# Refining a minibinder against a 2Fe-2S ferredoxin-type protein

How does a small helical protein hold on to a surface rich in positive charge? The target, a bacterial 2Fe-2S ferredoxin-type domain-containing protein, presents arginines and a lysine beside exposed backbone and a few hydrophobic side chains. Each offers a different interaction, and water competes for every polar group.

All structures and binding effects here are model predictions, not experimental findings.

Target sequence: MSERVSIAVNGQRLEADVGTKLLGAIMQNNIPIETACGGKGACHLCRVTITQGKEALPAPNATEKRALGNVLISQGMRLACQILLQCSIEVVVPVPRPRRQGNLPQRRNQ

Starting binder: GKFYEILKKFFKNEEAAKASAKYLDDEIELETEKEVEEMTAEDFKSQIETFADVQDFDDEEIPLDDEAAEEIFNEYKKEVKAFKS

A model of the two together, with the target as the first chain:
Amino acid sequence: MSERVSIAVNGQRLEADVGTKLLGAIMQNNIPIETACGGKGACHLCRVTITQGKEALPAPNATEKRALGNVLISQGMRLACQILLQCSIEVVVPVPRPRRQGNLPQRRNQ
Amino acid sequence: GKFYEILKKFFKNEEAAKASAKYLDDEIELETEKEVEEMTAEDFKSQIETFADVQDFDDEEIPLDDEAAEEIFNEYKKEVKAFKS
């Protein structure tokens, strides 16, 4: 029988089954979060900051280290697609917004 | 470190170049040779772009094309090896 966990995302309480990806819980509750790869870890856009409970999370994996670097990880940043919910945490998801003066990298260069 | 001089060649904004140089110096202290050997230039570019987003620099302040990213990444790898020696 799956256990449940309660988390806070941007101050909103969510419930999810233990073992659920944090990214999945965020998206299922219609909280905006950047992603282009659907949670596969390729796009590195699903960045969140763990504000409470980060000590209970597993150490960042190689995907997170490559995407975020060591400095940002030391400050609490993680990838939501790489976190499986095991215990209560609080996270901040940056609100998606237009880039200030520049455009995102041009899509034509793809 | 010497990253400031290298970054000034690509970044026109001095504050962005200084901040990025300090970021890279901090990263070198935490990096391992094993992990950097497994990095790609795209990983490295992504890390700098993530830093830029966190610092609220826009694309004009940190204009990192693939060629610049490769050149800076090659120097980063050298500095990690030198620092860990």
């Amino acid at each position: 029988m799956s256990e449940r966990v309660s988390i806070a995302v941007n101050g909103q309480r969510l419930e999810a089954d233990v073992g659920t990806k944090l990214l999945g819980a965020i998206m299922q509750n219609n909280i905006p979060i950047e992603t282009a790869c659907g949670g596969k870890g390729a796009c590195h856009l699903c960045r969140v900051t763990i504000t409470q409970g980060k000590e209970a999370l597993p150490a960042p994996n190689a995907t997170e280290k490559r995407a975020l670097g060591n400095v940002l990880i030391s400050q609490g940043m993680r990838l939501a697609c790489q976190i499986l919910l095991q215990c209560s945490i609080e996270v901040v998801v940056p609100v998606p917004r237009p880039r200030r003066q520049g455009n995102l990298p041009q899509r034509r260069n793809q | 470190g010497k990253f400031y001089e290298i970054l000034k060649k690509f970044f026109k904004n001095e504050e962005a170049a200084k901040a990025s140089a300090k970021y890279l110096d901090d990263e070198i202290e935490l990096e391992t040779e094993k992990e950097v050997e497994e990095m790609t230039a795209e990983d490295f570019k992504s890390q700098i772009e993530t830093f830029a987003d966190v610092q609220d620099f826009d694309d004009e302040e940190i204009p990192l094309d693939d060629e610049a990213a490769e050149e800076i990444f090659n120097e980063y790898k050298k500095e990690v090896k030198a620092f860990k020696s």

The 85-residue binder meets the target mainly through helices 2 and 4. Each round alters the reference, meaning the best design so far, and is compared with it.

## Round 1: Asp26 to Ala, Asp43 to Gln

For this variant, predicted affinity holds steady. In helix 2, Ala26 only grazes target Val71, as Asp26 does. In helix 4, Gln43 still rests against target Arg66 but loses the salt bridge. The bridge from binder Glu35 to target Lys65 also disappears, so neither seems essential. The reference stays.

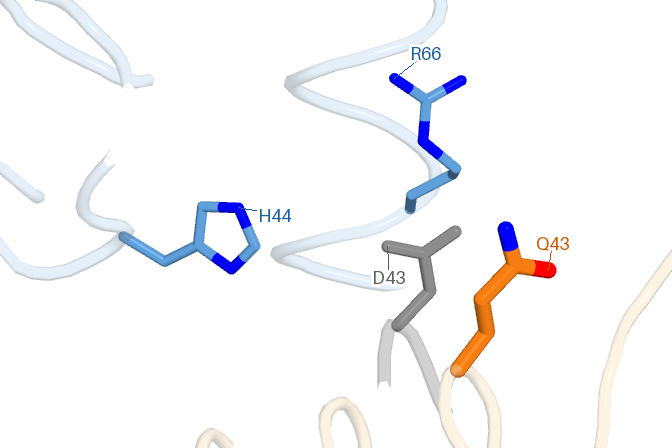
Asp43 to Gln near target His44 and Arg66, with the old side chain gray, the new one orange and target residues blue. Each close-up shows one of several predicted models, with close polar atoms joined by dashes; a bond that most other predictions lack is treated as absent in the text.

## Round 2: Ser46 to Thr

As the model sees it, this change is a gain for binding. In helix 4, Ser46 hydrogen-bonds to target His44, whereas Thr46 packs against His44 and Ala67. The added methyl group probably fits this surface better. Thr46 joins the reference.

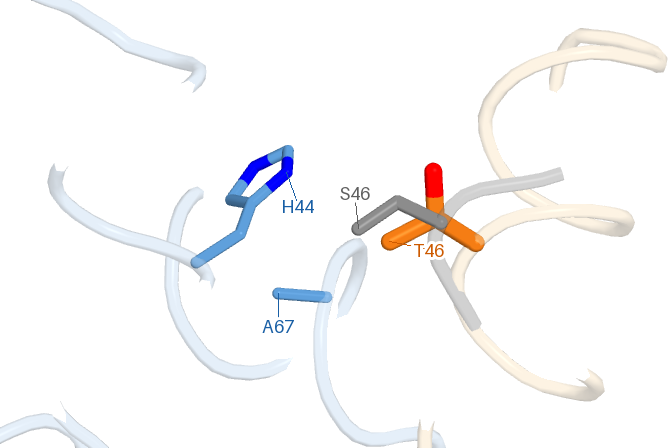
Ser46 to Thr beside target His44 and Ala67.

## Round 3: Glu27 to Tyr, Leu30 to His

For predicted binding, these helix 2 changes are harmful. Glu27 hydrogen-bonds to target Asn70 and the backbone of Asn70 and Val71, while Tyr27 merely leans on Val71. His30 gives up leucine's packing on both residues, and the binder shifts. Either loss could be responsible, and neither change is kept.

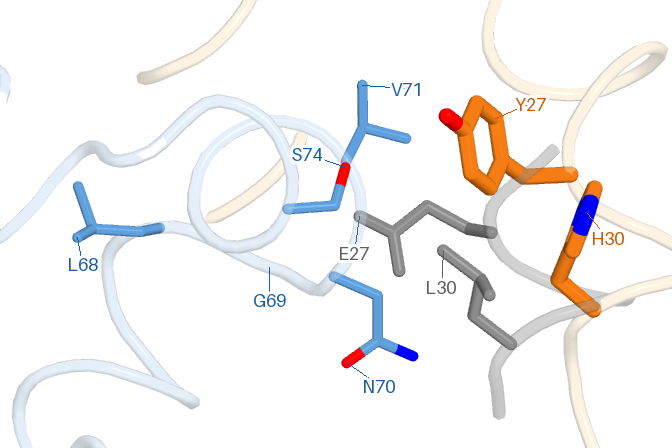
Glu27 to Tyr and Leu30 to His, with target Leu68 through Val71 and Ser74.

## Round 4: Leu30 to Ile, Glu60 to Gln

Computed affinity stays about level for this pair. Ile30, similar to leucine in size and hydrophobicity, preserves the packing on target Asn70 and Val71. Loop residue Glu60 has only a marginal contact with target Asn103 to lose. The reference stands.

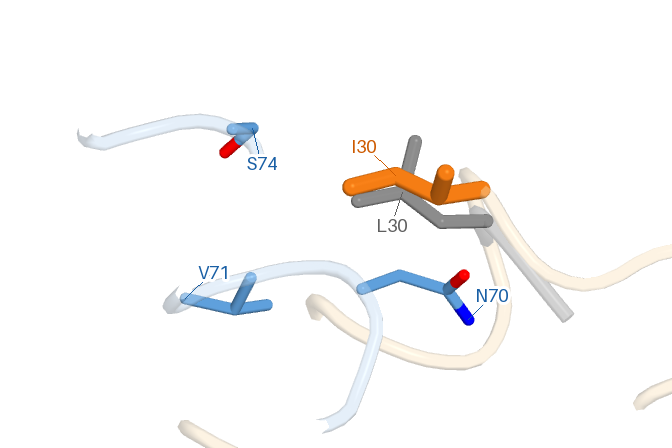
Leu30 to Ile near target Asn70, Val71 and Ser74.

## Round 5: Leu30 to Thr, Asp53 to Arg

The model reads this pair as a loss for binding. The smaller Thr30 just brushes target Asn70. In helix 4, Arg53 replaces salt bridges to target Arg47 and Arg97 with a positive charge near Arg47. Binder Glu27 and Glu31 also lose hydrogen bonds to Asn70. Charge reversal and poorer packing may both contribute, and the pair is dropped.

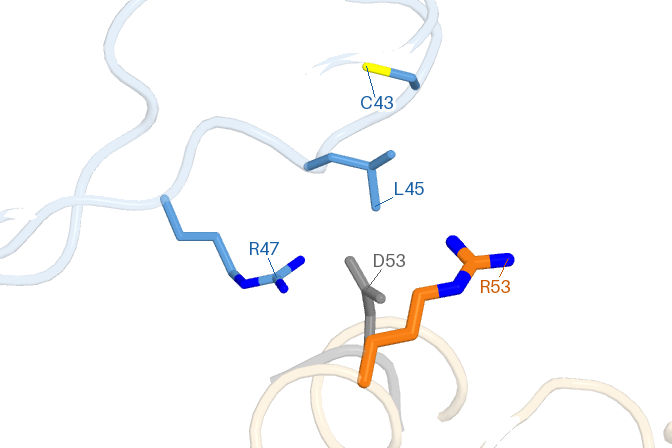
Asp53 to Arg near target Cys43, Leu45 and Arg47, with the old binder overlaid on the new pose.

## Round 6: Asp26 to Arg, Leu30 to Ile

For modelled binding, this combination is inconsequential. Arg26 packs on target Val71, which aspartate scarcely reaches, and Ile30 again matches leucine's contacts. With alanine also tolerated, position 26 appears permissive. The reference is unchanged.

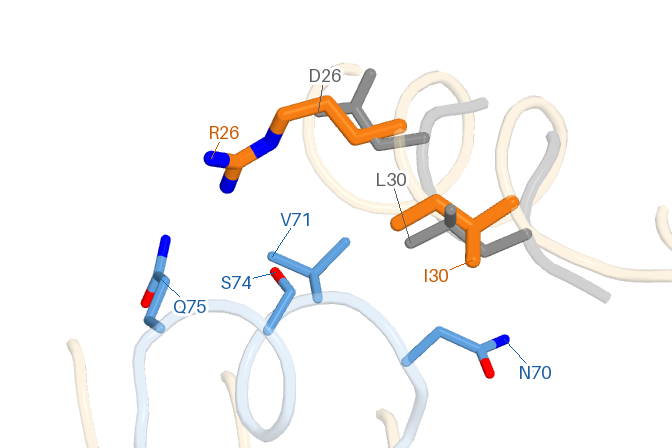
Asp26 to Arg and Leu30 to Ile, with target Asn70, Val71, Ser74 and Gln75.

## Round 7: Glu31 to Ile

Predicted affinity barely moves for the Ile31 variant. This loop position loses its hydrogen bond to target Asn70, and the bridge from binder Glu35 to target Lys65 goes too. Water may replace such bonds cheaply. Glu31 remains.

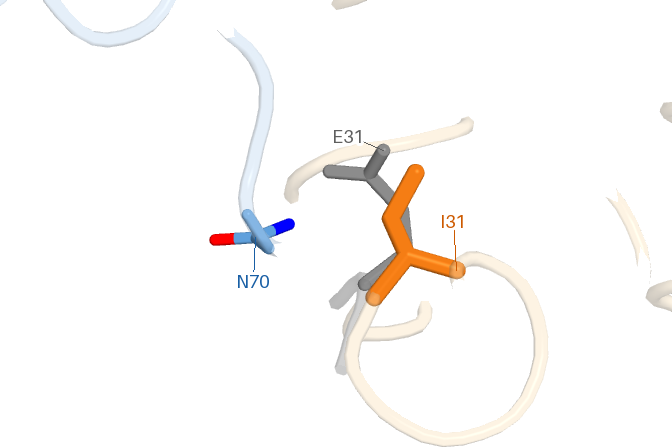
Glu31 to Ile beside target Asn70.

## Round 8: Gln47 to His, Val54 to Phe

In the model's view, these helix 4 changes are a large loss for binding. In the reference, Gln47 hydrogen-bonds to the backbone of target Lys65 and Arg66, while Val54 packs on Leu72 and Met77. The variant has no reliable placement, so its contacts cannot tell us which ring is at fault. Both are discarded.

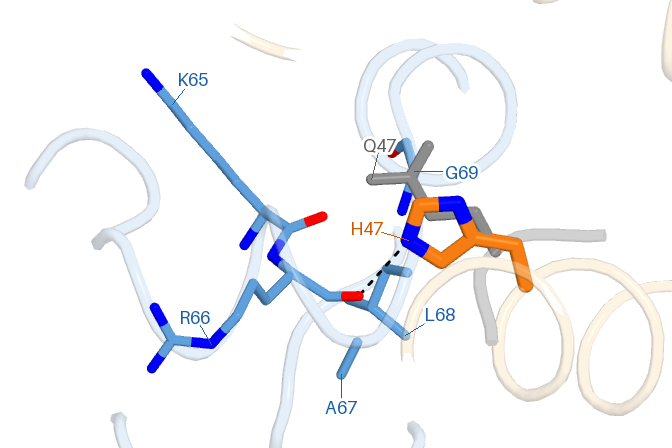
Gln47 to His near target Lys65 through Gly69.

## Round 9: Phe51 to Tyr

For predicted binding, adding this hydroxyl to helix 4 is beneficial. Both rings make only glancing contact with target Leu72, so local contacts do not explain the gain. The binder shifts, bringing its Val54 against target Arg47 and easing its Thr46 away from His44. Tyr51 enters the reference.

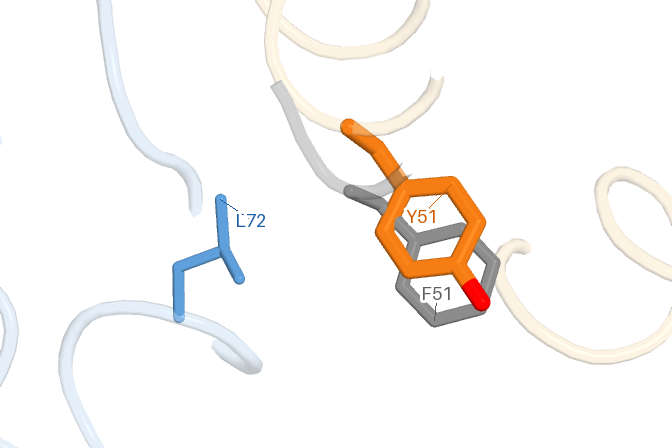
Phe51 to Tyr beside target Leu72.

## Round 10: Thr46 to Met, Val54 to Tyr

For this variant, computed affinity declines sharply. Met46 packs on target His44 and Ala67, which Thr46 now only skims. Tyr54 retains target Leu72 and Met77 but loses Arg47 as the pose moves. Both tested rings at position 54 accompany large losses, suggesting limited room, though neither is tested alone. The reference holds.

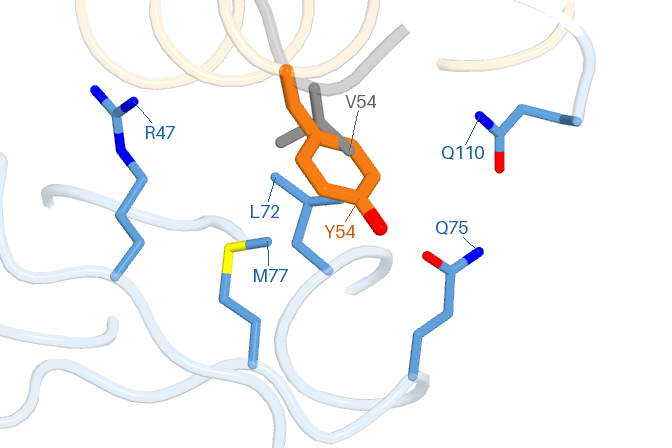
Val54 to Tyr among target Arg47, Leu72, Gln75, Met77 and Gln110.

## Round 11: Gln47 to Asn

By the model's account, this change is a major loss for binding. Asparagine keeps the amide but is one methylene shorter. The hydrogen bonds to the backbone of target Lys65 and Arg66 vanish, packing on Arg66 and Gly69 fades, and the binder shifts. This isolated change suggests that the amide needs glutamine's reach. Gln47 stays.

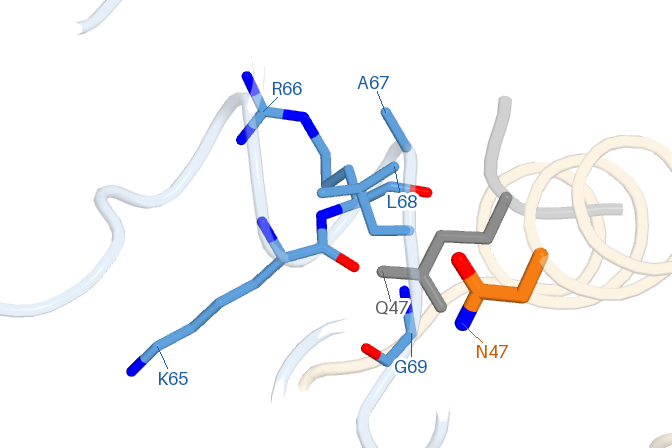
Gln47 to Asn facing target Lys65 through Gly69.

## Round 12: Glu49 to Leu, Asp56 to Gly

For expected binding, this pair is beneficial. Position 49, in helix 4, has no lasting target contact before or after. Gly56 gives up a salt bridge to target Arg97, but in the shifted pose Arg97 bonds to binder Asp58 and the backbone of binder Phe57. Binder Tyr51 also settles onto target Leu72. Glycine may free the loop, and leucine may stabilize the helix, but their effects cannot be separated. Both join the reference.

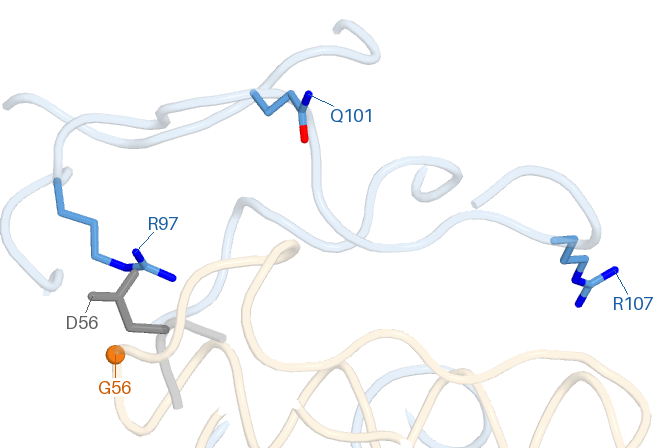
Asp56 to Gly near target Arg97, Gln101 and Arg107.

## Round 13: Glu27 to Asp, Gln47 to Leu

Predicted affinity falls steeply for this variant. The shorter Asp27 still hydrogen-bonds to target Asn70 but loses its packing and the bond to Val71's backbone. Leu47 has no polar side-chain group to offer the backbone of target Lys65 and Arg66. Both sites lose contacts, and new ones elsewhere apparently cannot compensate. Neither change is retained.

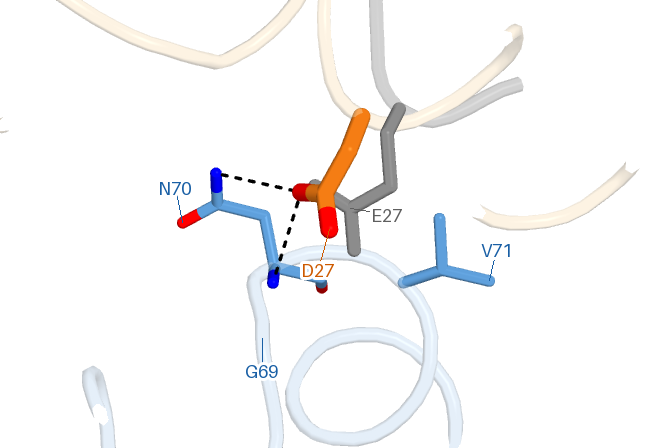
Glu27 to Asp beside target Gly69, Asn70 and Val71.

## Round 14: Glu42 to Trp

The model counts this helix 4 change as a loss for binding. Glu42 hardly reaches target Arg108, and Trp42 finds no stable partner. The contacts explain little, though removing negative charge near a basic surface could weaken longer-range attraction. Glu42 is kept.

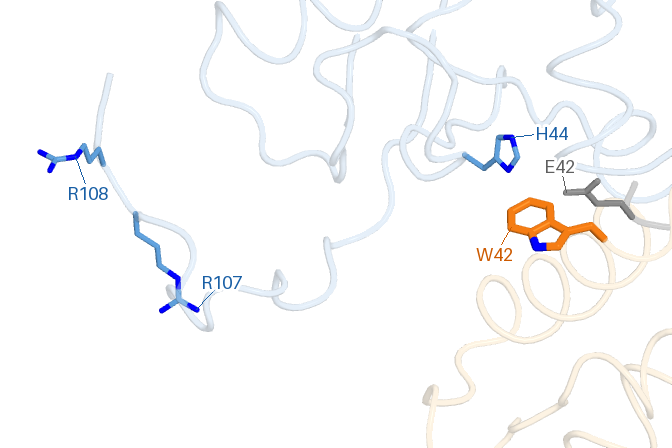
Glu42 to Trp with target His44, Arg107 and Arg108.

## Round 15: Lys45 to Arg

For computed binding, this swap makes little difference. It preserves charge at a helix 4 position where neither side chain consistently touches the target. The reference keeps Lys45.

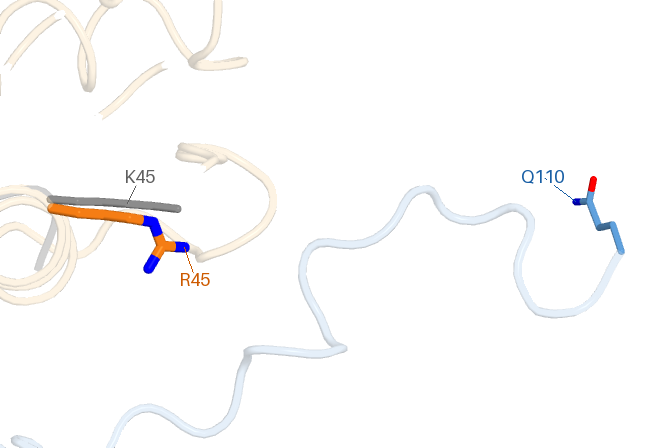
Lys45 to Arg with target Gln110.

## Round 16: Gln47 to Asn, Asp59 to Pro

For this variant, modelled affinity declines. Asn47 again misses the backbone of target Lys65 and Arg66, and the pose shifts. In the loop, Pro59 loses aspartate's faint contacts with target Gly102 through Pro105. Round 11 suggests that Asn47 could account for the decline, leaving proline's effect unknown. The pair is set aside.

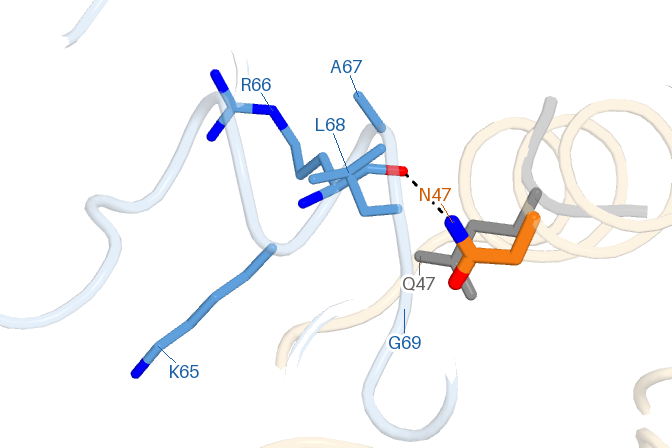
Gln47 to Asn alongside target Lys65 through Gly69.

## The resulting design

The best design comes from round 12 and carries Ser46 to Thr, Glu49 to Leu, Phe51 to Tyr and Asp56 to Gly. It is predicted to bind far better than the starting binder, with a confidently modelled interface.

Final binder: GKFYEILKKFFKNEEAAKASAKYLDDEIELETEKEVEEMTAEDFKTQILTYADVQGFDDEEIPLDDEAAEEIFNEYKKEVKAFKS

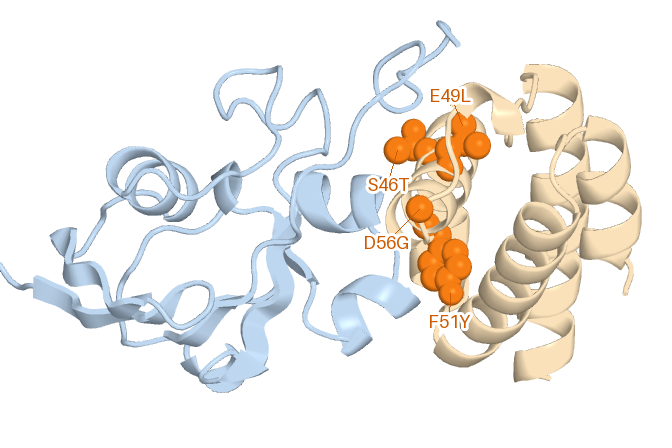
The final complex, with the target pale blue, the binder pale orange and changed side chains as orange spheres.

## What this target wants

Above all, the predictions favor binder Gln47, whose amide reaches the backbone of target Lys65 and Arg66. Every variant replacing it fares worse. On helix 2, they favor Glu27 against target Asn70 and Val71, supported by Tyr23 and by leucine or isoleucine at position 30.

On helix 4, the model prefers threonine to serine at 46, tyrosine to phenylalanine at 51, and a compact Val54 against target Arg47, Leu72 and Met77. Acidic side chains suit the arginines: binder Asp53 pairs with target Arg47, Arg97 and Arg99, Asp58 with Arg97 and Arg100, and Asp66 with Arg108. Leu49 and Gly56 are favored as a pair, while positions 26, 31, 43 and 45 tolerate the changes tried.

The predictions argue against shortening Gln47 or placing tryptophan at 42. Less certainly, since these changes are only tested in pairs, they discourage replacing Glu27, polar residues at 30, positive charge at 53 and aromatic rings at 54.